Side-chain preferences of a minibinder against a MarR family regulator

The binder covered a largely helical surface of its target, a DNA-binding transcriptional regulator of the MarR family. This surface included an arginine-rich helix, a neighbouring patch of aliphatic side chains bordered by a loop, and part of a helix near the C-terminus.

Target sequence: MPLDPPAHVRDGYLLLTTAARLVQRRLDDALAPLGLTRAAVIALKAVSPRPLNQEQLAAVVHVQSQTLGRVVARLESGGLVSRKRNPHDRRQFQVEITHAGEAALSAAREAESAAVPADFDGWEILRDQLSHFVNSFQSPRRAGG

Starting binder, 67 residues: SFFFTPRDLMEIASEYKDKLKDKSLYKELSDTYQKYFFNDDDEEEADKLYDKAMSIGRKIFEDIASQ

Computed backbone of the complex, before any changes:
Amino acid sequence: MPLDPPAHVRDGYLLLTTAARLVQRRLDDALAPLGLTRAAVIALKAVSPRPLNQEQLAAVVHVQSQTLGRVVARLESGGLVSRKRNPHDRRQFQVEITHAGEAALSAAREAESAAVPADFDGWEILRDQLSHFVNSFQSPRRAGG
Amino acid sequence: SFFFTPRDLMEIASEYKDKLKDKSLYKELSDTYQKYFFNDDDEEEADKLYDKAMSIGRKIFEDIASQ
Repeated sequence: MPLDPPAHVRDGYLLLTTAARLVQRRLDDALAPLGLTRAAVIALKAVSPRPLNQEQLAAVVHVQSQTLGRVVARLESGGLVSRKRNPHDRRQFQVEITHAGEAALSAAREAESAAVPADFDGWEILRDQLSHFVNSFQSPRRAGG
Repeated sequence: SFFFTPRDLMEIASEYKDKLKDKSLYKELSDTYQKYFFNDDDEEEADKLYDKAMSIGRKIFEDIASQ
């Protein structure tokens, strides 16, 4: 096995990582005028399809349940989610998105969609090459060169 | 959507965590992601956590590929 990948492979990985981080920064910046954090939007997306208890929500968003409570409390205080007793177990609470939460999520999705430059005329070629690259992880042998 | 965010990486890594030769890689990724997820006001720290998560993810993929 090579000690390090060839320089052009390493440069490709660095460009992918850099591009992804720059896109994420633009997405986060687009949320700031809406008063939404990254955590808030991820949580809203997770509960939008159906109510979840806090353990279920924590599992979906890949964080520890006890640390998620602050995010849920902030969303509830802002009226974006509500806590309802589980009709099948009244000892449990479910986190449910509200109408205001749905509106906030819709605004977040629109802002995120607008944050990436649509007028880059290379998008079709880039998409095709990224698709080929992603598909290359289907093979266990990915030696450079 | 791109799979190169730390959240996407967590989804993929959680599927393969039991197959890793170096079990500490998943814990290190998860700890880094927790800090990233809850970071809402320090852009320099968020960038560092993002890059750290992706670096750990590369090690995870290399570990799986080496088997």

All structures were computed, and effects on binding were estimated from those modelled interfaces rather than measured. Each mutant was made from, and compared with, the best design so far, called the incumbent. Every swap was in the binder.

1. The first mutant had valine in place of Ala65, a residue in the binder's third helix with no lasting target contact. Binding was predicted to stay about the same, and the starting design remained the incumbent. Valine also made no stable contact, which probably explained its indifference.

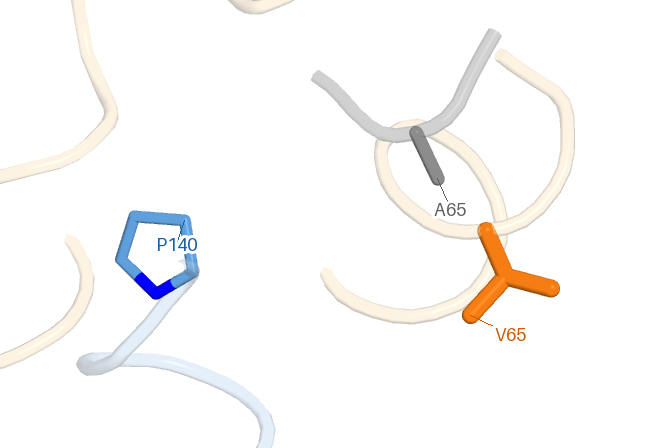
Valine (orange) in place of binder Ala65 (gray), with target Pro140 (blue). The close-ups each come from a single predicted structure, whose polar contacts are dashed; the text follows the consensus of the predictions, so the two can differ.

2. This mutant combined lysine in place of Thr5, phenylalanine in place of Tyr36 and glutamate in place of Asp51. Thr5, in the opening loop, had grazed target Gln24; Tyr36, in the second helix, had packed against and hydrogen-bonded to target Arg38; and Asp51, in the third, had formed a salt bridge with target Arg21. The set was predicted to impair binding and was dropped. Lys5 still grazed the target, Phe36 kept the packing and backbone bond but lacked the side-chain bond, and Glu51 disengaged. Binder Glu43 also lost its salt bridge to target Arg25. These polar losses plausibly mattered, though no single swap could be blamed.

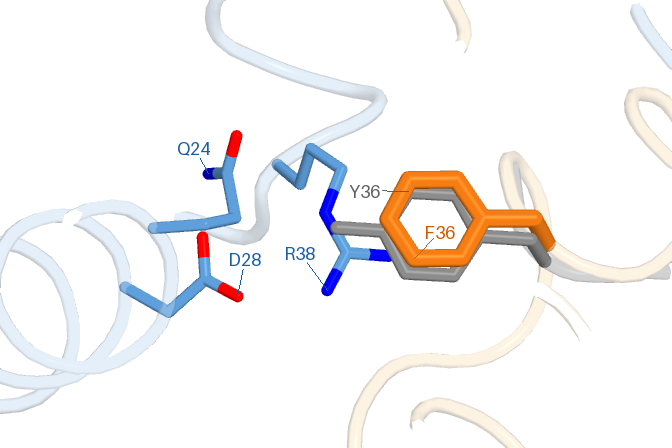
Phenylalanine in place of binder Tyr36, with target Gln24, Asp28 and Arg38.

3. Valine in place of Tyr36 altered the same partner of target Arg38, this time alone. It was predicted to impair binding, so tyrosine stayed. Valine scarcely reached the arginine, the binder shifted, and binder Asn39 lost its backbone hydrogen bond to that residue. A short, branched side chain apparently could not replace the ring's broad surface.

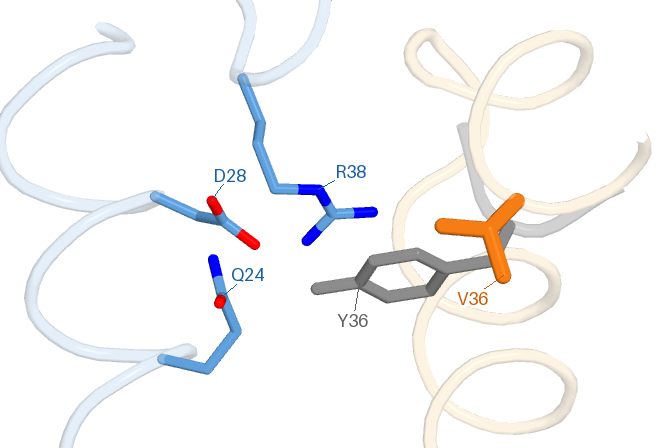
Valine in place of binder Tyr36, with target Gln24, Asp28 and Arg38.

4. Methionine in place of Phe3 came with valine in place of Phe37 and tyrosine in place of Asp47. Phe3 had touched target Val134, while Asp47 had lain against target Arg21 and paired with target Arg25. Phe37, in the second helix, had nestled among target Ala39, Ile42, Val61, Val63 and Leu68. The combination was predicted to impair binding severely and was discarded. No reliable binding arrangement emerged, so new contacts could not be assigned. Underfilling the aliphatic patch was one possible cause, inseparable from the other swaps.

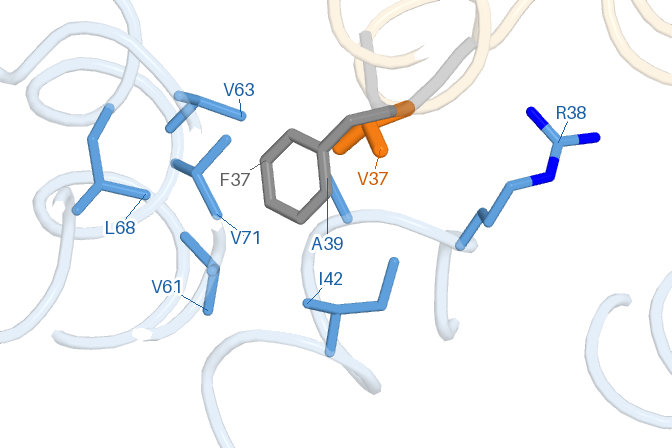
Valine in place of binder Phe37, with target Ala39, Ile42, Val61, Val63 and Leu68.

5. Leucine in place of Phe38 removed a ring at the end of the second helix that had contacted target Val63, Thr67, Leu68 and Val71. The swap was predicted to improve binding, and this mutant became the incumbent. Leucine touched only target Thr67, which also gained a hydrogen bond from binder Gln34 and packing from binder Phe37. Although some contacts elsewhere disappeared, the smaller side chain may have let its neighbours settle more favourably.

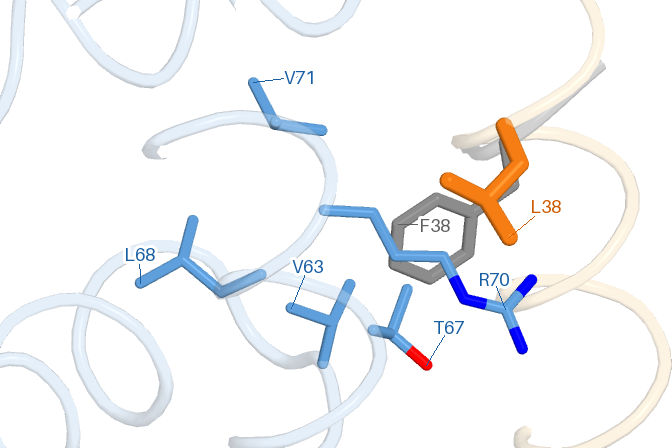
Leucine in place of binder Phe38, with target Val63, Thr67, Leu68 and Val71.

6. Serine in place of Met10 shortened a first-helix residue that had rested on target His62. The change was predicted to impair binding and was not kept. Serine hydrogen-bonded to the histidine, but the binder moved, and its Tyr36 and Asn39 lost their backbone bonds to target Arg38. The new bond seemed a poor substitute for methionine's nonpolar bulk.

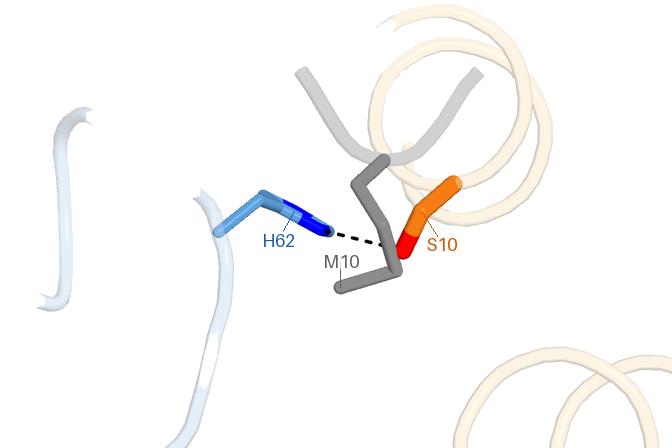
Serine in place of binder Met10, with target His62.

7. This mutant carried arginine in place of Tyr16, methionine in place of Gln34 and alanine in place of Phe61. Tyr16 had brushed target Gln138, and Phe61 had leaned on target Phe137. Gln34, in the second helix, had touched target Val63 and hydrogen-bonded to the target's Thr67 and Gln64 backbone. Predicted binding was essentially unchanged, and the incumbent stood. Met34 packed against target Thr67, while Arg16 and Ala61 had no persistent partners. The lost interactions were perhaps dispensable, unless the swaps offset one another.

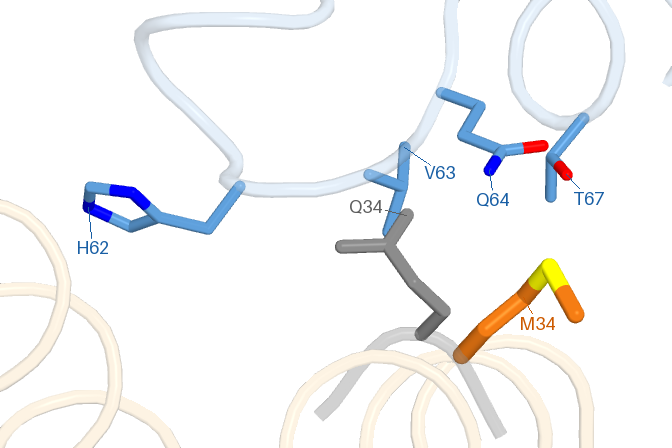
Methionine in place of binder Gln34, with target Val63, Gln64 and Thr67.

8. Phenylalanine in place of Tyr16 took the hydroxyl from a first-helix residue that had only skimmed target Gln138. No appreciable change in binding was predicted, and tyrosine was retained. Phenylalanine made no lasting contact, suggesting that the hydroxyl had contributed little.

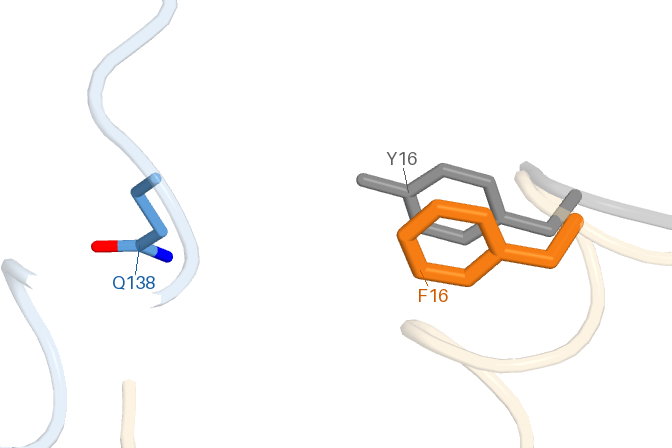
Phenylalanine in place of binder Tyr16, with target Gln138.

9. Serine in place of Ala46 added a hydroxyl to the third helix, where alanine had just reached target Arg38. The swap was predicted to be neutral and was not carried forward. Serine hydrogen-bonded to the arginine, but this may only have repaid the cost of displacing water from both groups.

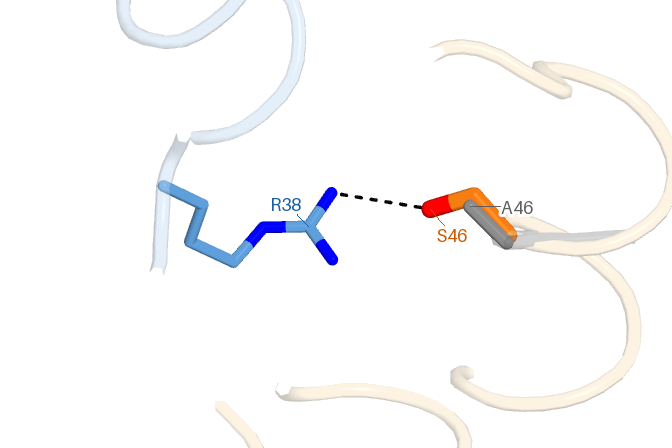
Serine in place of binder Ala46, with target Arg38.

10. Glycine in place of Asp8 removed a first-helix side chain that had no stable target partner. This was predicted to improve binding, and Gly8 joined Leu38 in the incumbent. Glycine had no partner either, so the contacts did not explain the gain.

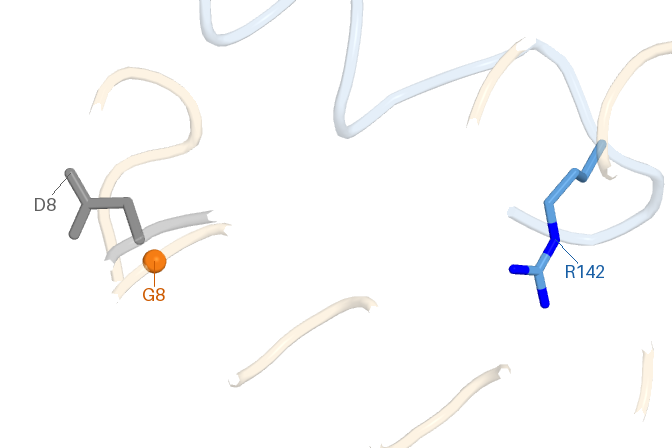
Glycine in place of binder Asp8, with target Arg142.

11. Asparagine in place of Tyr36 was combined with leucine in place of Asn39 and tyrosine in place of Glu43. Tyr36 and the loop residue Asn39 had both held target Arg38, whereas Glu43 had sat near the like-charged target Asp29. Together the swaps were predicted to impair binding greatly, and none was kept. Asn36 hydrogen-bonded to the arginine without the former packing or backbone bond, Leu39 lost contact, and Tyr43 merely grazed target Arg25 and Asp29. A looser hold on target Arg38 probably outweighed any relief of repulsion, although the swaps were not separated.

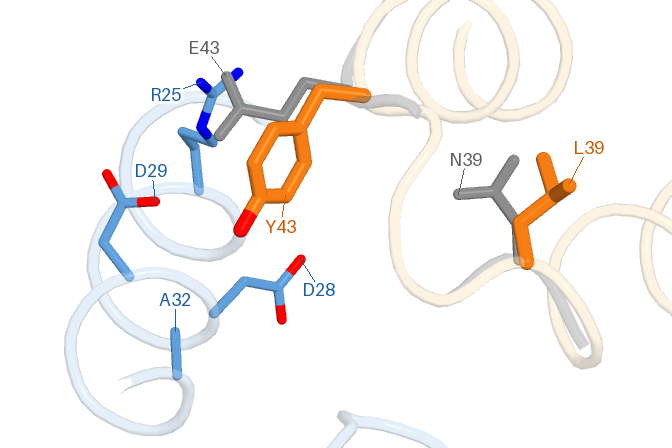
Tyrosine in place of binder Glu43 and leucine in place of binder Asn39, with target Arg25, Asp28, Asp29 and Ala32.

12. This mutant had lysine in place of Glu11, methionine in place of Phe37 and alanine in place of Asp40. Glu11 had touched target His62, and the loop residue Asp40 target Thr37. Phe37 had spanned target Ala39, Ile42, Val61, Val63, Thr67 and Val71. The swaps were predicted to impair binding, leaving the incumbent unchanged. Lys11 and Ala40 kept their predecessors' partners, but Met37 reached only target Ala39, Ile42 and Val63, and the binder shifted. Thinner coverage of the patch was a plausible but unisolated cause.

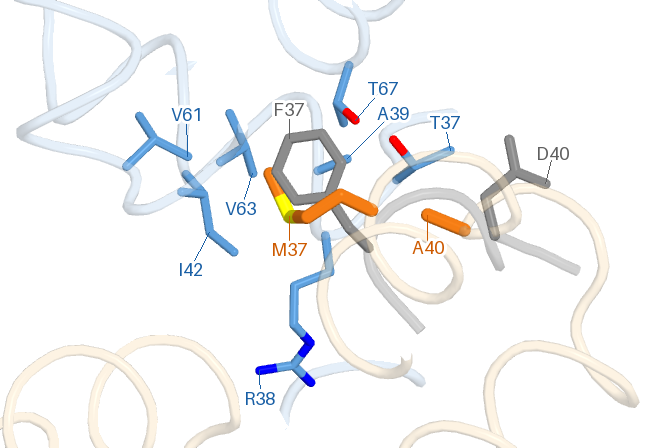
Methionine in place of binder Phe37 and alanine in place of binder Asp40, with target Thr37, Ala39, Ile42 and Val63.

13. Tyrosine in place of Gln34 replaced the residue that had engaged target Val63, Gln64 and Thr67. It was predicted to impair binding and was set aside. Tyrosine lay against target Thr67 without hydrogen bonds, and binder Phe37 lost touch with target Thr67 and Val71. Because the methionine in mutant 7 had given up the same bonds without evident cost, the rigid ring's bulk was the likelier problem.

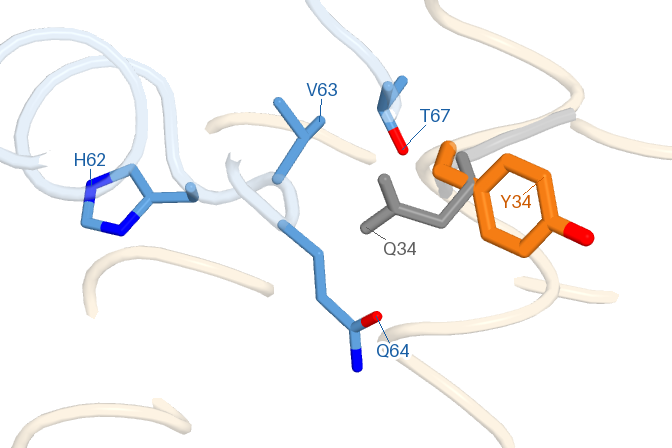
Tyrosine in place of binder Gln34, with target Val63, Gln64 and Thr67.

14. Tyrosine in place of Phe37 accompanied tryptophan in place of both Ala46 and Tyr50. Phe37 had occupied the aliphatic patch; in the third helix, Ala46 had brushed target Arg38 and Tyr50 had rested on target Arg21 and Gln24. The trio was predicted to improve binding and entered the incumbent. Tyr37 kept most of the packing and hydrogen-bonded to the backbone of target Ala39. Trp46 lay across target Arg21, Gln24 and Arg25 and hydrogen-bonded to target Asp28, while Trp50 covered target Ala20, Arg21 and Gln24. Broad indole rings probably suited the long side chains of this target helix, though the gain belonged to the swaps jointly.

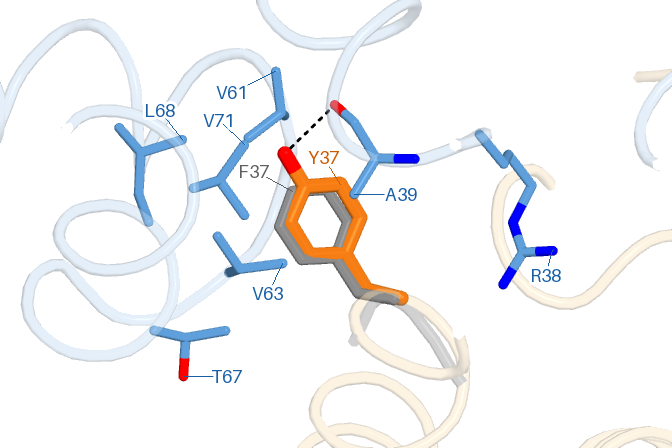
Tyrosine in place of binder Phe37, with target Ala39, Val63, Thr67 and Val71.

15. Phenylalanine in place of Trp50 came with leucine in place of both Tyr16 and Ala65. Of the old residues, only Trp50 had made steady contact, with target Ala20, Arg21 and Gln24. The set was predicted to impair binding and was rejected. Neither leucine engaged the target, Phe50 lost target Gln24, and binder Phe4 and Tyr37 also lost some packing. The smaller ring may have been responsible, but indirect effects of the leucines could not be excluded.

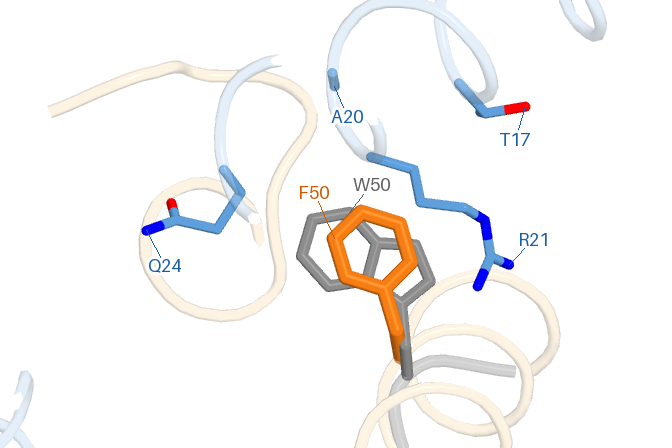
Phenylalanine in place of binder Trp50, with target Ala20, Arg21 and Gln24.

16. Glutamine in place of Trp46 exchanged the ring that had covered target Arg21, Gln24 and Arg25 and bonded to target Asp28. This single swap was predicted to impair binding, so tryptophan remained. Glutamine traded those contacts for a hydrogen bond to target Arg38, the kind that had brought serine no benefit. The position therefore appeared to reward a large ring reaching the arginine-rich helix.

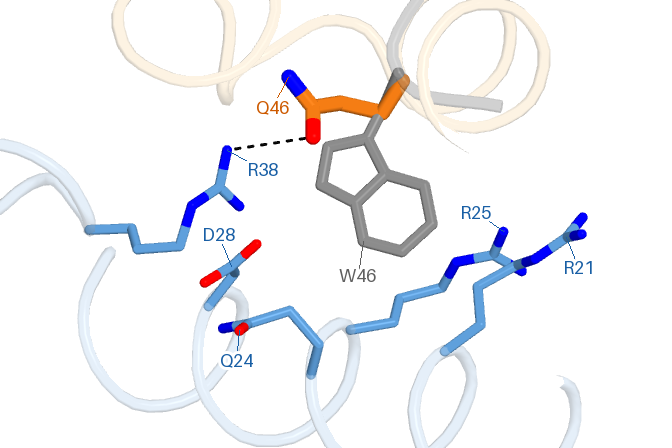
Glutamine in place of binder Trp46, with target Arg21, Gln24, Arg25, Asp28 and Arg38.

17. This mutant had histidine in place of Asp40, asparagine in place of Asp47 and lysine in place of Arg58. The old residues had, respectively, touched target Thr37, formed a salt bridge with target Arg21 and grazed target Tyr13. Binding was predicted to remain much the same, and the incumbent was kept. His40 still met the threonine, Asn47 packed against and hydrogen-bonded to the arginine, and Lys58 made no lasting contact. Neutral hydrogen bonds may have compensated for the salt bridge.

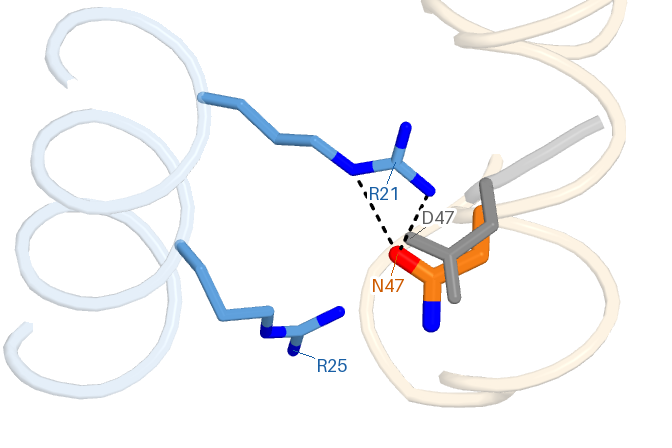
Asparagine in place of binder Asp47, with target Arg21 and Arg25.

The best design overall was mutant 14, which differed from the start by Gly8, Tyr37, Leu38, Trp46 and Trp50. Together these were predicted to improve binding greatly, and the interface was modelled with confidence.

Final sequence: SFFFTPRGLMEIASEYKDKLKDKSLYKELSDTYQKYYLNDDDEEEWDKLWDKAMSIGRKIFEDIASQ

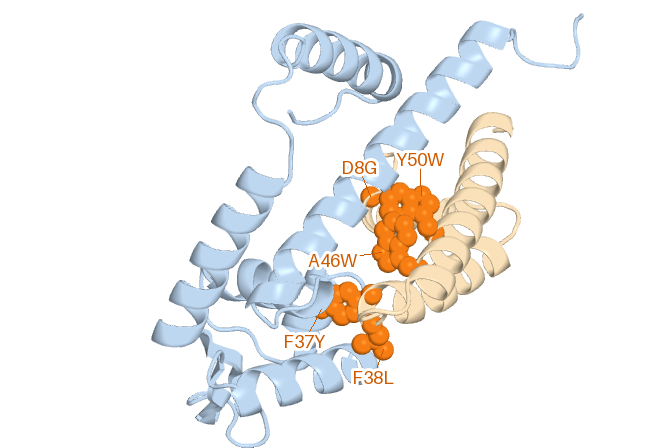
The final complex, with the target pale blue, the binder pale orange and the side chains that differ from the start as orange spheres.

The predictions favoured a binder that met this target with large aromatic side chains: a ring at binder position 37 in the aliphatic patch, tyrosine at 36 against target Arg38, and tryptophans at 46 and 50 along the arginine-rich helix. Single swaps supported positions 36 and 46, whereas the evidence for 37 and 50 came only from combinations. Around these, the predictions preferred methionine to serine at 10, leucine to phenylalanine at 38 and, for no evident reason, glycine to aspartate at 8. They disfavoured shrinking the aromatic anchors, placing a bulky ring at 34, and trading broad packing for an isolated hydrogen bond.